Reading a minibinder's interface, one mutant at a time

The target is 2-amino-4-hydroxy-6-hydroxymethyldihydropteridine pyrophosphokinase from Planctomycetaceae: MADEQVANRVYFSLGSNIEAEKNLPAAVRQLQAFGNVAATSTVYETLPVGFADQPNFLNAAALLETPHTLAEILDVVVPAVERSLARVRDPAHPDGPRTIDLDVLLFNDVITRTERHTLPDPDILKHAFVAVPLAELDPSFLHPVTHETLATIAARLPIAAGDMRPRTDVRLA

The starting design is a 78-residue minibinder: SEEDFKSFEELLKALKKFLKEVKKNKKDKDKKKEFQKEFNKLFKAYLKLLRKSNGEFPEIKEEIMEVMVEILQVLGEN

The site is mostly helical, formed by target residues 26 to 35, His68, and residues 72 to 84. The target's Phe34, Val76, Val77 and Ala80 offer a nonpolar surface, bordered by Arg29, Gln30, Gln32, Glu72, Arg83 and Ser84. The binder meets it with its second and third helices.

All structures and binding changes here are computed, and none is confirmed by measurement. Each mutant is compared with its parent, the best design so far.

1. The binder's Leu72 rests against the target's Gln30, Phe34 and Ala80, and its backbone hydrogen-bonds to Gln30. Would you call Leu72Met a gain or a loss for binding? The prediction is a loss. Methionine keeps those contacts and reaches the target's Val81 and Ser84, but the binder's Gln36 and Asn40 lose their hydrogen bonds. The longer chain may shift how the binder sits.

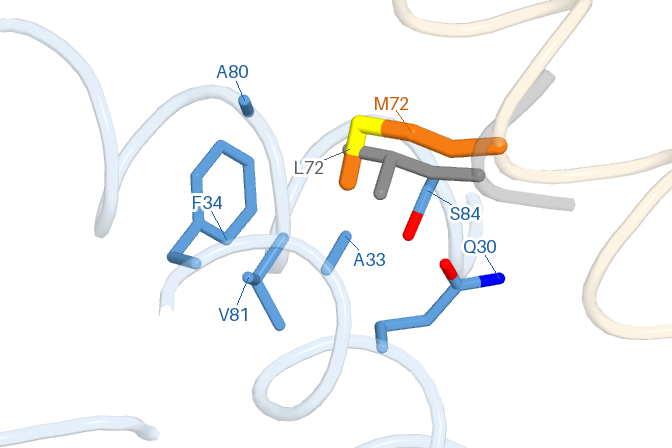
Leu72Met near the target's Gln30, Phe34 and Ala80, with the old side chain gray, the new one orange and target residues blue. In every panel, a dashed line is a polar contact in that particular model; only those that persist from model to model count as bonds in the text.

2. Does Leu72Phe, replacing that same leucine beside the target's Phe34, reduce affinity? Yes, predicted affinity falls sharply. No reliable bound structure emerges, perhaps because a rigid ring is too bulky for the space.

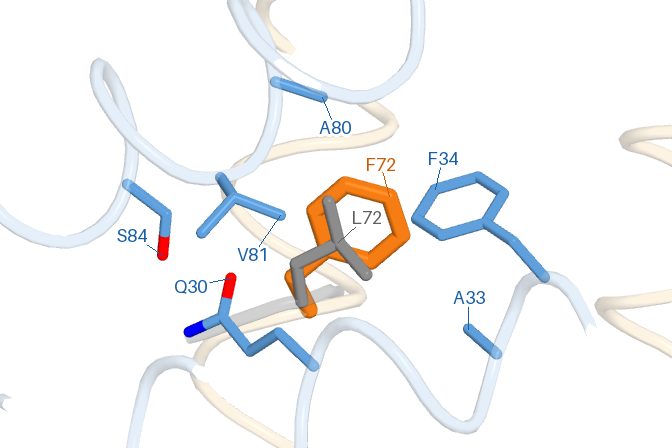
Leu72Phe beside the target's Gln30, Phe34 and Ala80.

3. Leu72Val comes paired with Leu47Met, which replaces a leucine touching the target's Glu72 and Val76. Is this mutant worth synthesizing for tighter binding? No, it is expected to bind far worse. Met47 keeps both contacts, while Val72 loses the target's Ala80 and the hydrogen bond to Gln30. Valine may be too short, though the pairing prevents blaming it alone.

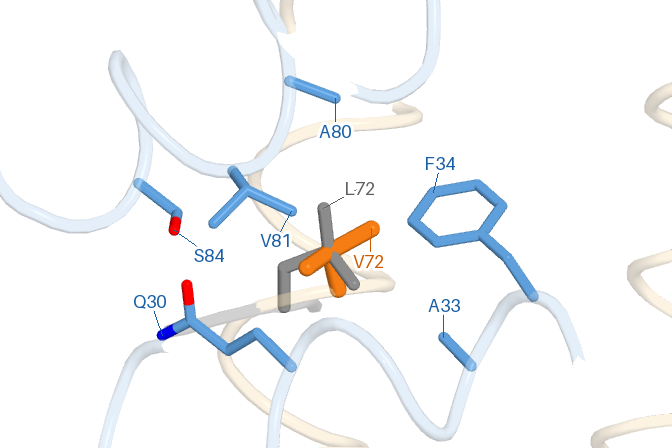
Leu72Val beside the target's Gln30, Phe34 and Ala80.

4. The binder's Asn40 hydrogen-bonds to the target's His68. Is Asn40Arg a gain or a loss, in your view? It is a modelled gain, and this mutant becomes the parent. Arginine gives up His68, bonds to the backbone of the target's Gln32 and Gly35, and lies against Ala33 and Gly35. Its long, hydrogen-donating side chain probably suits the carbonyls exposed where that target helix ends. The binder's Leu47 also picks up contact with His68.

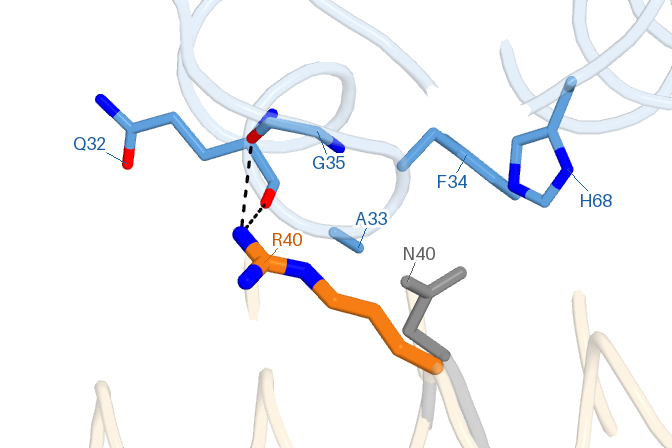
Asn40Arg with the target's Gln32, Ala33, Gly35 and His68.

5. The binder's last residue, Asn78, only grazes the target's Arg29. Does Asn78Met reduce affinity? No, computed affinity stays about the same, and the parent stands. Methionine finds no lasting partner, suggesting that this tail contributes little.

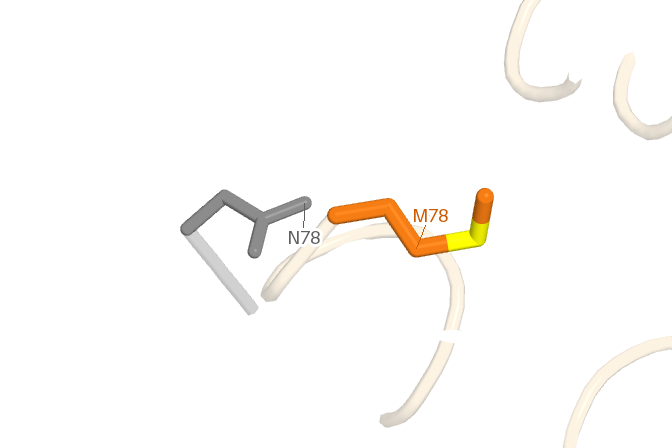
Asn78Met, with the old binder laid onto the new pose and no target residue close enough to draw.

6. The binder's Gln36 hydrogen-bonds to the target's Gln32, while Leu47 touches the target's His68 and Glu72. Is Gln36His with Leu47Phe worth making? No, predicted binding is much worse. His36 touches the target's Gln32 and Ala33 without a hydrogen bond, and Phe47 trades His68 for Ala71 and Val76, keeping Glu72. The binder's Arg40 also loses its bond to Gln32. Either ring could be disturbing the fit.

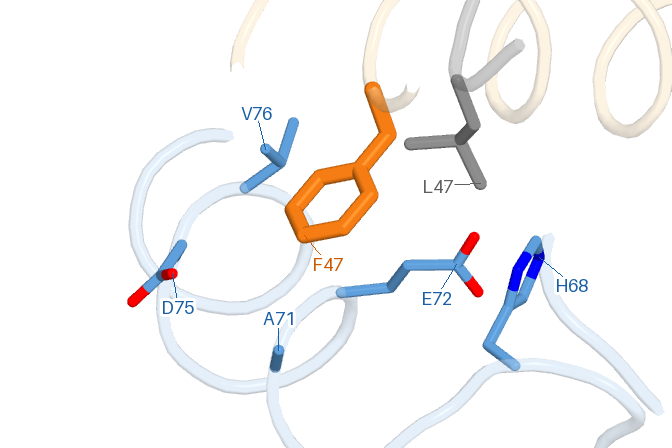
Leu47Phe among the target's His68, Ala71, Glu72 and Val76.

7. Gln36Tyr replaces the same partner of the target's Gln32, and Lys29Pro changes a binder residue with no steady target contact. Do they add up to a gain or a loss? The prediction is a gain, so both pass into the new parent. Tyr36 lies over the target's Gln32 and Ala33 and hydrogen-bonds to the backbone of Arg29. Pro29 stays clear of the target. The ring's coverage may help, or proline may steady the binder's helix; the pair cannot tell us which.

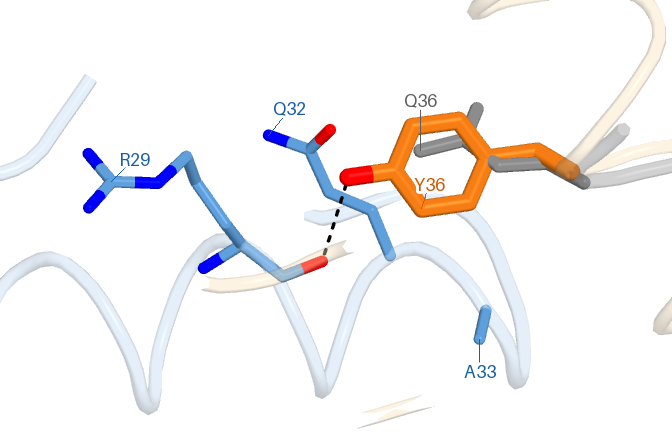
Gln36Tyr beside the target's Arg29, Gln32 and Ala33.

8. In this parent, Leu47 nestles against the target's His68, Glu72 and Val76. Does Leu47Gln reduce affinity? Yes, the predicted drop is large, and the complex cannot be modelled with confidence. A polar amide is probably a poor substitute for leucine against the nonpolar Val76.

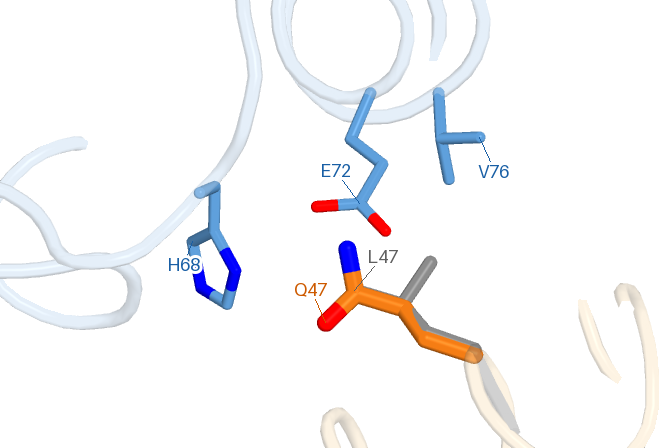
Leu47Gln laid onto the parent's pose, near the target's His68, Glu72 and Val76.

9. Leu47Met changes that leucine again, now with Glu62Leu, whose glutamate forms a salt bridge with the target's Arg83. Would you synthesize this one for tighter binding? Better not, as it is expected to bind worse. Met47 keeps the target's Glu72 and Val76 but loses His68, and Leu62 merely brushes Arg83. The missing charge pair, the reduced packing or both could be responsible.

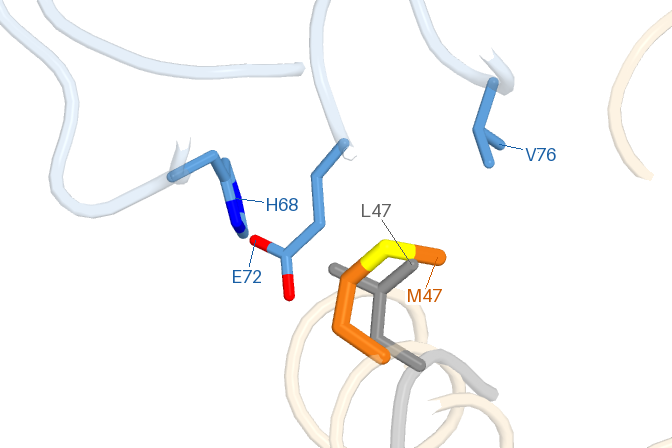
Leu47Met beside the target's His68, Glu72 and Val76.

10. The binder's Val69 sits against the target's Arg83 and Ser84. Is Val69Pro a gain or a loss? Seemingly neither: the prediction is a wash, and the parent stays. Proline keeps both contacts and adds the target's Ala80 and a backbone hydrogen bond to Ser84, while the binder's Gln73 lets go of Ser84. These changes may cancel, along with any strain proline puts on the helix.

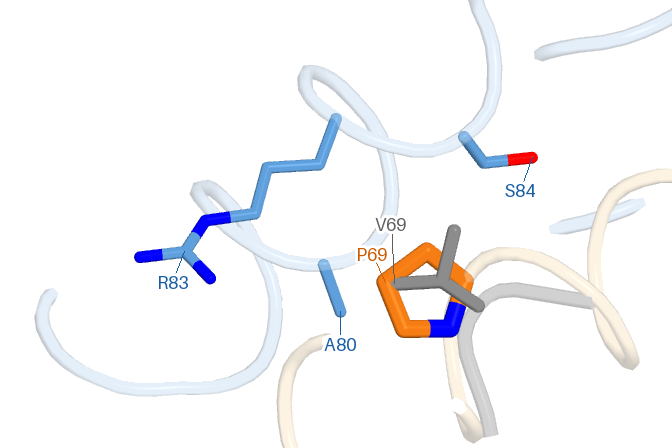
Val69Pro with the target's Ala80, Arg83 and Ser84.

11. The binder's Phe43 contacts the target's Phe34, His68, Val76 and Val77, and Gln73 hydrogen-bonds to the backbone of the target's Ser84. Do Phe43Tyr and Gln73Ile together reduce affinity? Yes, heavily, according to the prediction. Tyr43 loses Val77, and Ile73 touches the target's Ser84 and Arg87 without a hydrogen bond. The binder's Tyr36 loses its bond too. A hydroxyl may sit badly in this nonpolar patch, but neither swap is tested alone.

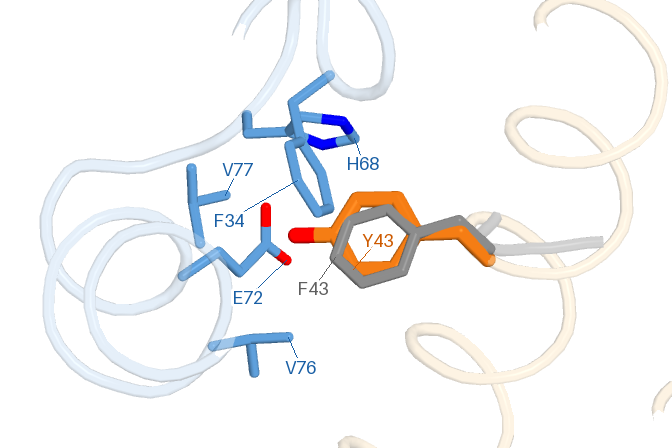
Phe43Tyr among the target's Phe34, His68, Val76 and Val77.

12. The binder's Glu59, on the third helix, has no regular contact with the target. Is Glu59Lys worth making for tighter binding? Probably not, since computed binding is essentially unchanged. Lysine makes no steady contact either, so the reversed charge is probably too remote to matter.

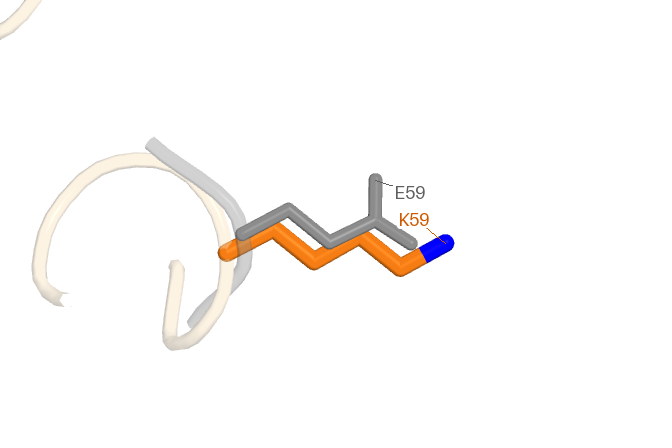
Glu59Lys, with no target residue near enough to draw.

13. The binder's Glu66 skims the target's Arg83, as Asn78 does the target's Arg29. Would you count Glu66Asp with Asn78Asp as a gain or a loss? It is modelled as about even, and neither swap is kept. Asp66 forms a salt bridge with Arg83, Asp78 stays marginal, and the binder's Leu47 loses the target's Val76. A new bridge may add little when the binder's Glu62 already pairs with that arginine.

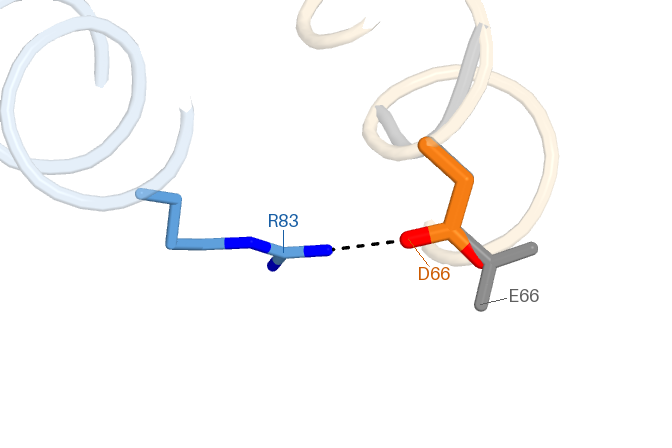
Glu66Asp beside the target's Arg83.

14. The binder's Gly76 hydrogen-bonds through its backbone to the target's Arg29. Does Gly76Asn reduce affinity? Yes, it lowers the predicted affinity. Asparagine bonds to Arg29 and touches the target's Ala26 and Gln30, but the binder's Tyr36 loses its own bond to Arg29. Having no side chain may let glycine sit closer to the target helix.

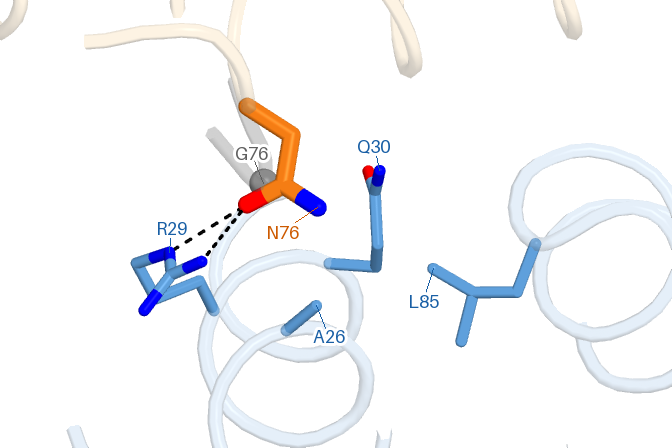
Gly76Asn near the target's Ala26, Arg29 and Gln30.

15. The binder's Tyr36 covers the target's Gln32 and Ala33 and bonds to Arg29, which the binder's Glu77 only just reaches. Is Tyr36Ile with Glu77Gln worth synthesizing? Probably not, as expected binding hardly moves. Ile36 retains only Gln32, and Gln77 remains peripheral. Unless the second swap compensates, tyrosine's ring and hydrogen bond appear dispensable.

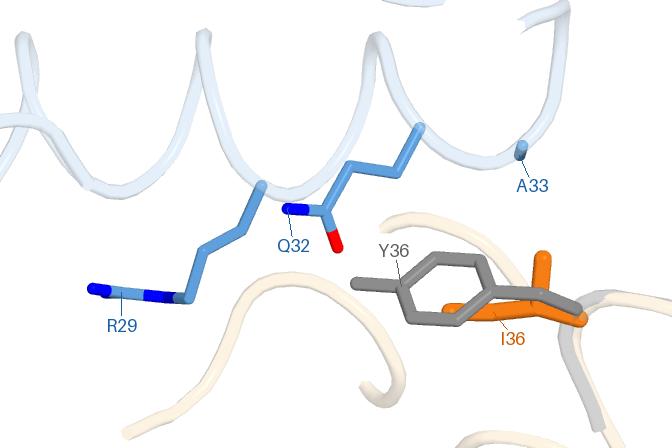
Tyr36Ile with the target's Arg29, Gln32 and Ala33.

16. The binder's Lys32 lies close to the target's Arg29, both positively charged, and Asn78 lightly touches the same arginine. Is Lys32Tyr with Asn78Asp a gain or a loss? Neither, by the prediction, so the parent remains. Tyr32 makes no persistent contact, and Asp78 still only brushes Arg29. The repulsion removed may have been weak at this edge of the site.

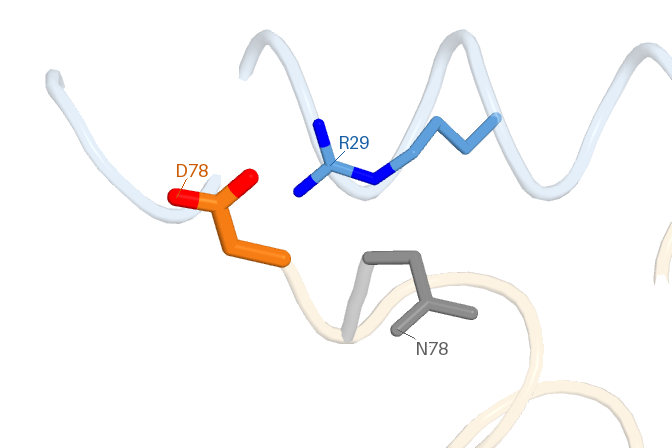
Asn78Asp near the target's Arg29.

The best design overall is mutant 7, which carries Lys29Pro, Gln36Tyr and Asn40Arg. It has a confidently modelled interface and is predicted to bind better than the start.

Its sequence is: SEEDFKSFEELLKALKKFLKEVKKNKKDPDKKKEFYKEFRKLFKAYLKLLRKSNGEFPEIKEEIMEVMVEILQVLGEN

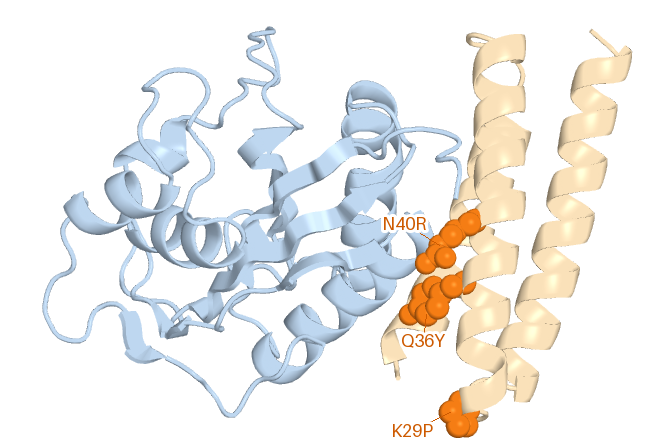
The final complex, with the target pale blue, the binder pale orange and side chains that differ from the start as orange spheres.

For this target, the predictions favor a closely fitted nonpolar center: the binder's Phe39, Phe43, Leu47 and Leu72 over the target's Ala33, Phe34, Val76, Val77 and Ala80. Leucine is preferred at binder position 72 over methionine or phenylalanine, and at position 47 over polar glutamine. Val72, Met47, Phe47 and Tyr43 appear only in losing pairs, so they call for caution.

Around that center, the predictions favor a long hydrogen-bond donor, arginine, at binder position 40 to reach the target's backbone, and glycine rather than asparagine at 76. Tyr36 and Pro29 help as a pair, although isoleucine also seems tolerated at 36. The best design retains two salt bridges, from binder Arg51 to target Glu72 and from binder Glu62 to target Arg83, neither tested alone. The swaps tried at binder positions 32, 59, 66, 69, 77 and 78 make little predicted difference. Avoid giving up the central fit for extra contacts, since touching more of this target does not by itself improve predicted binding.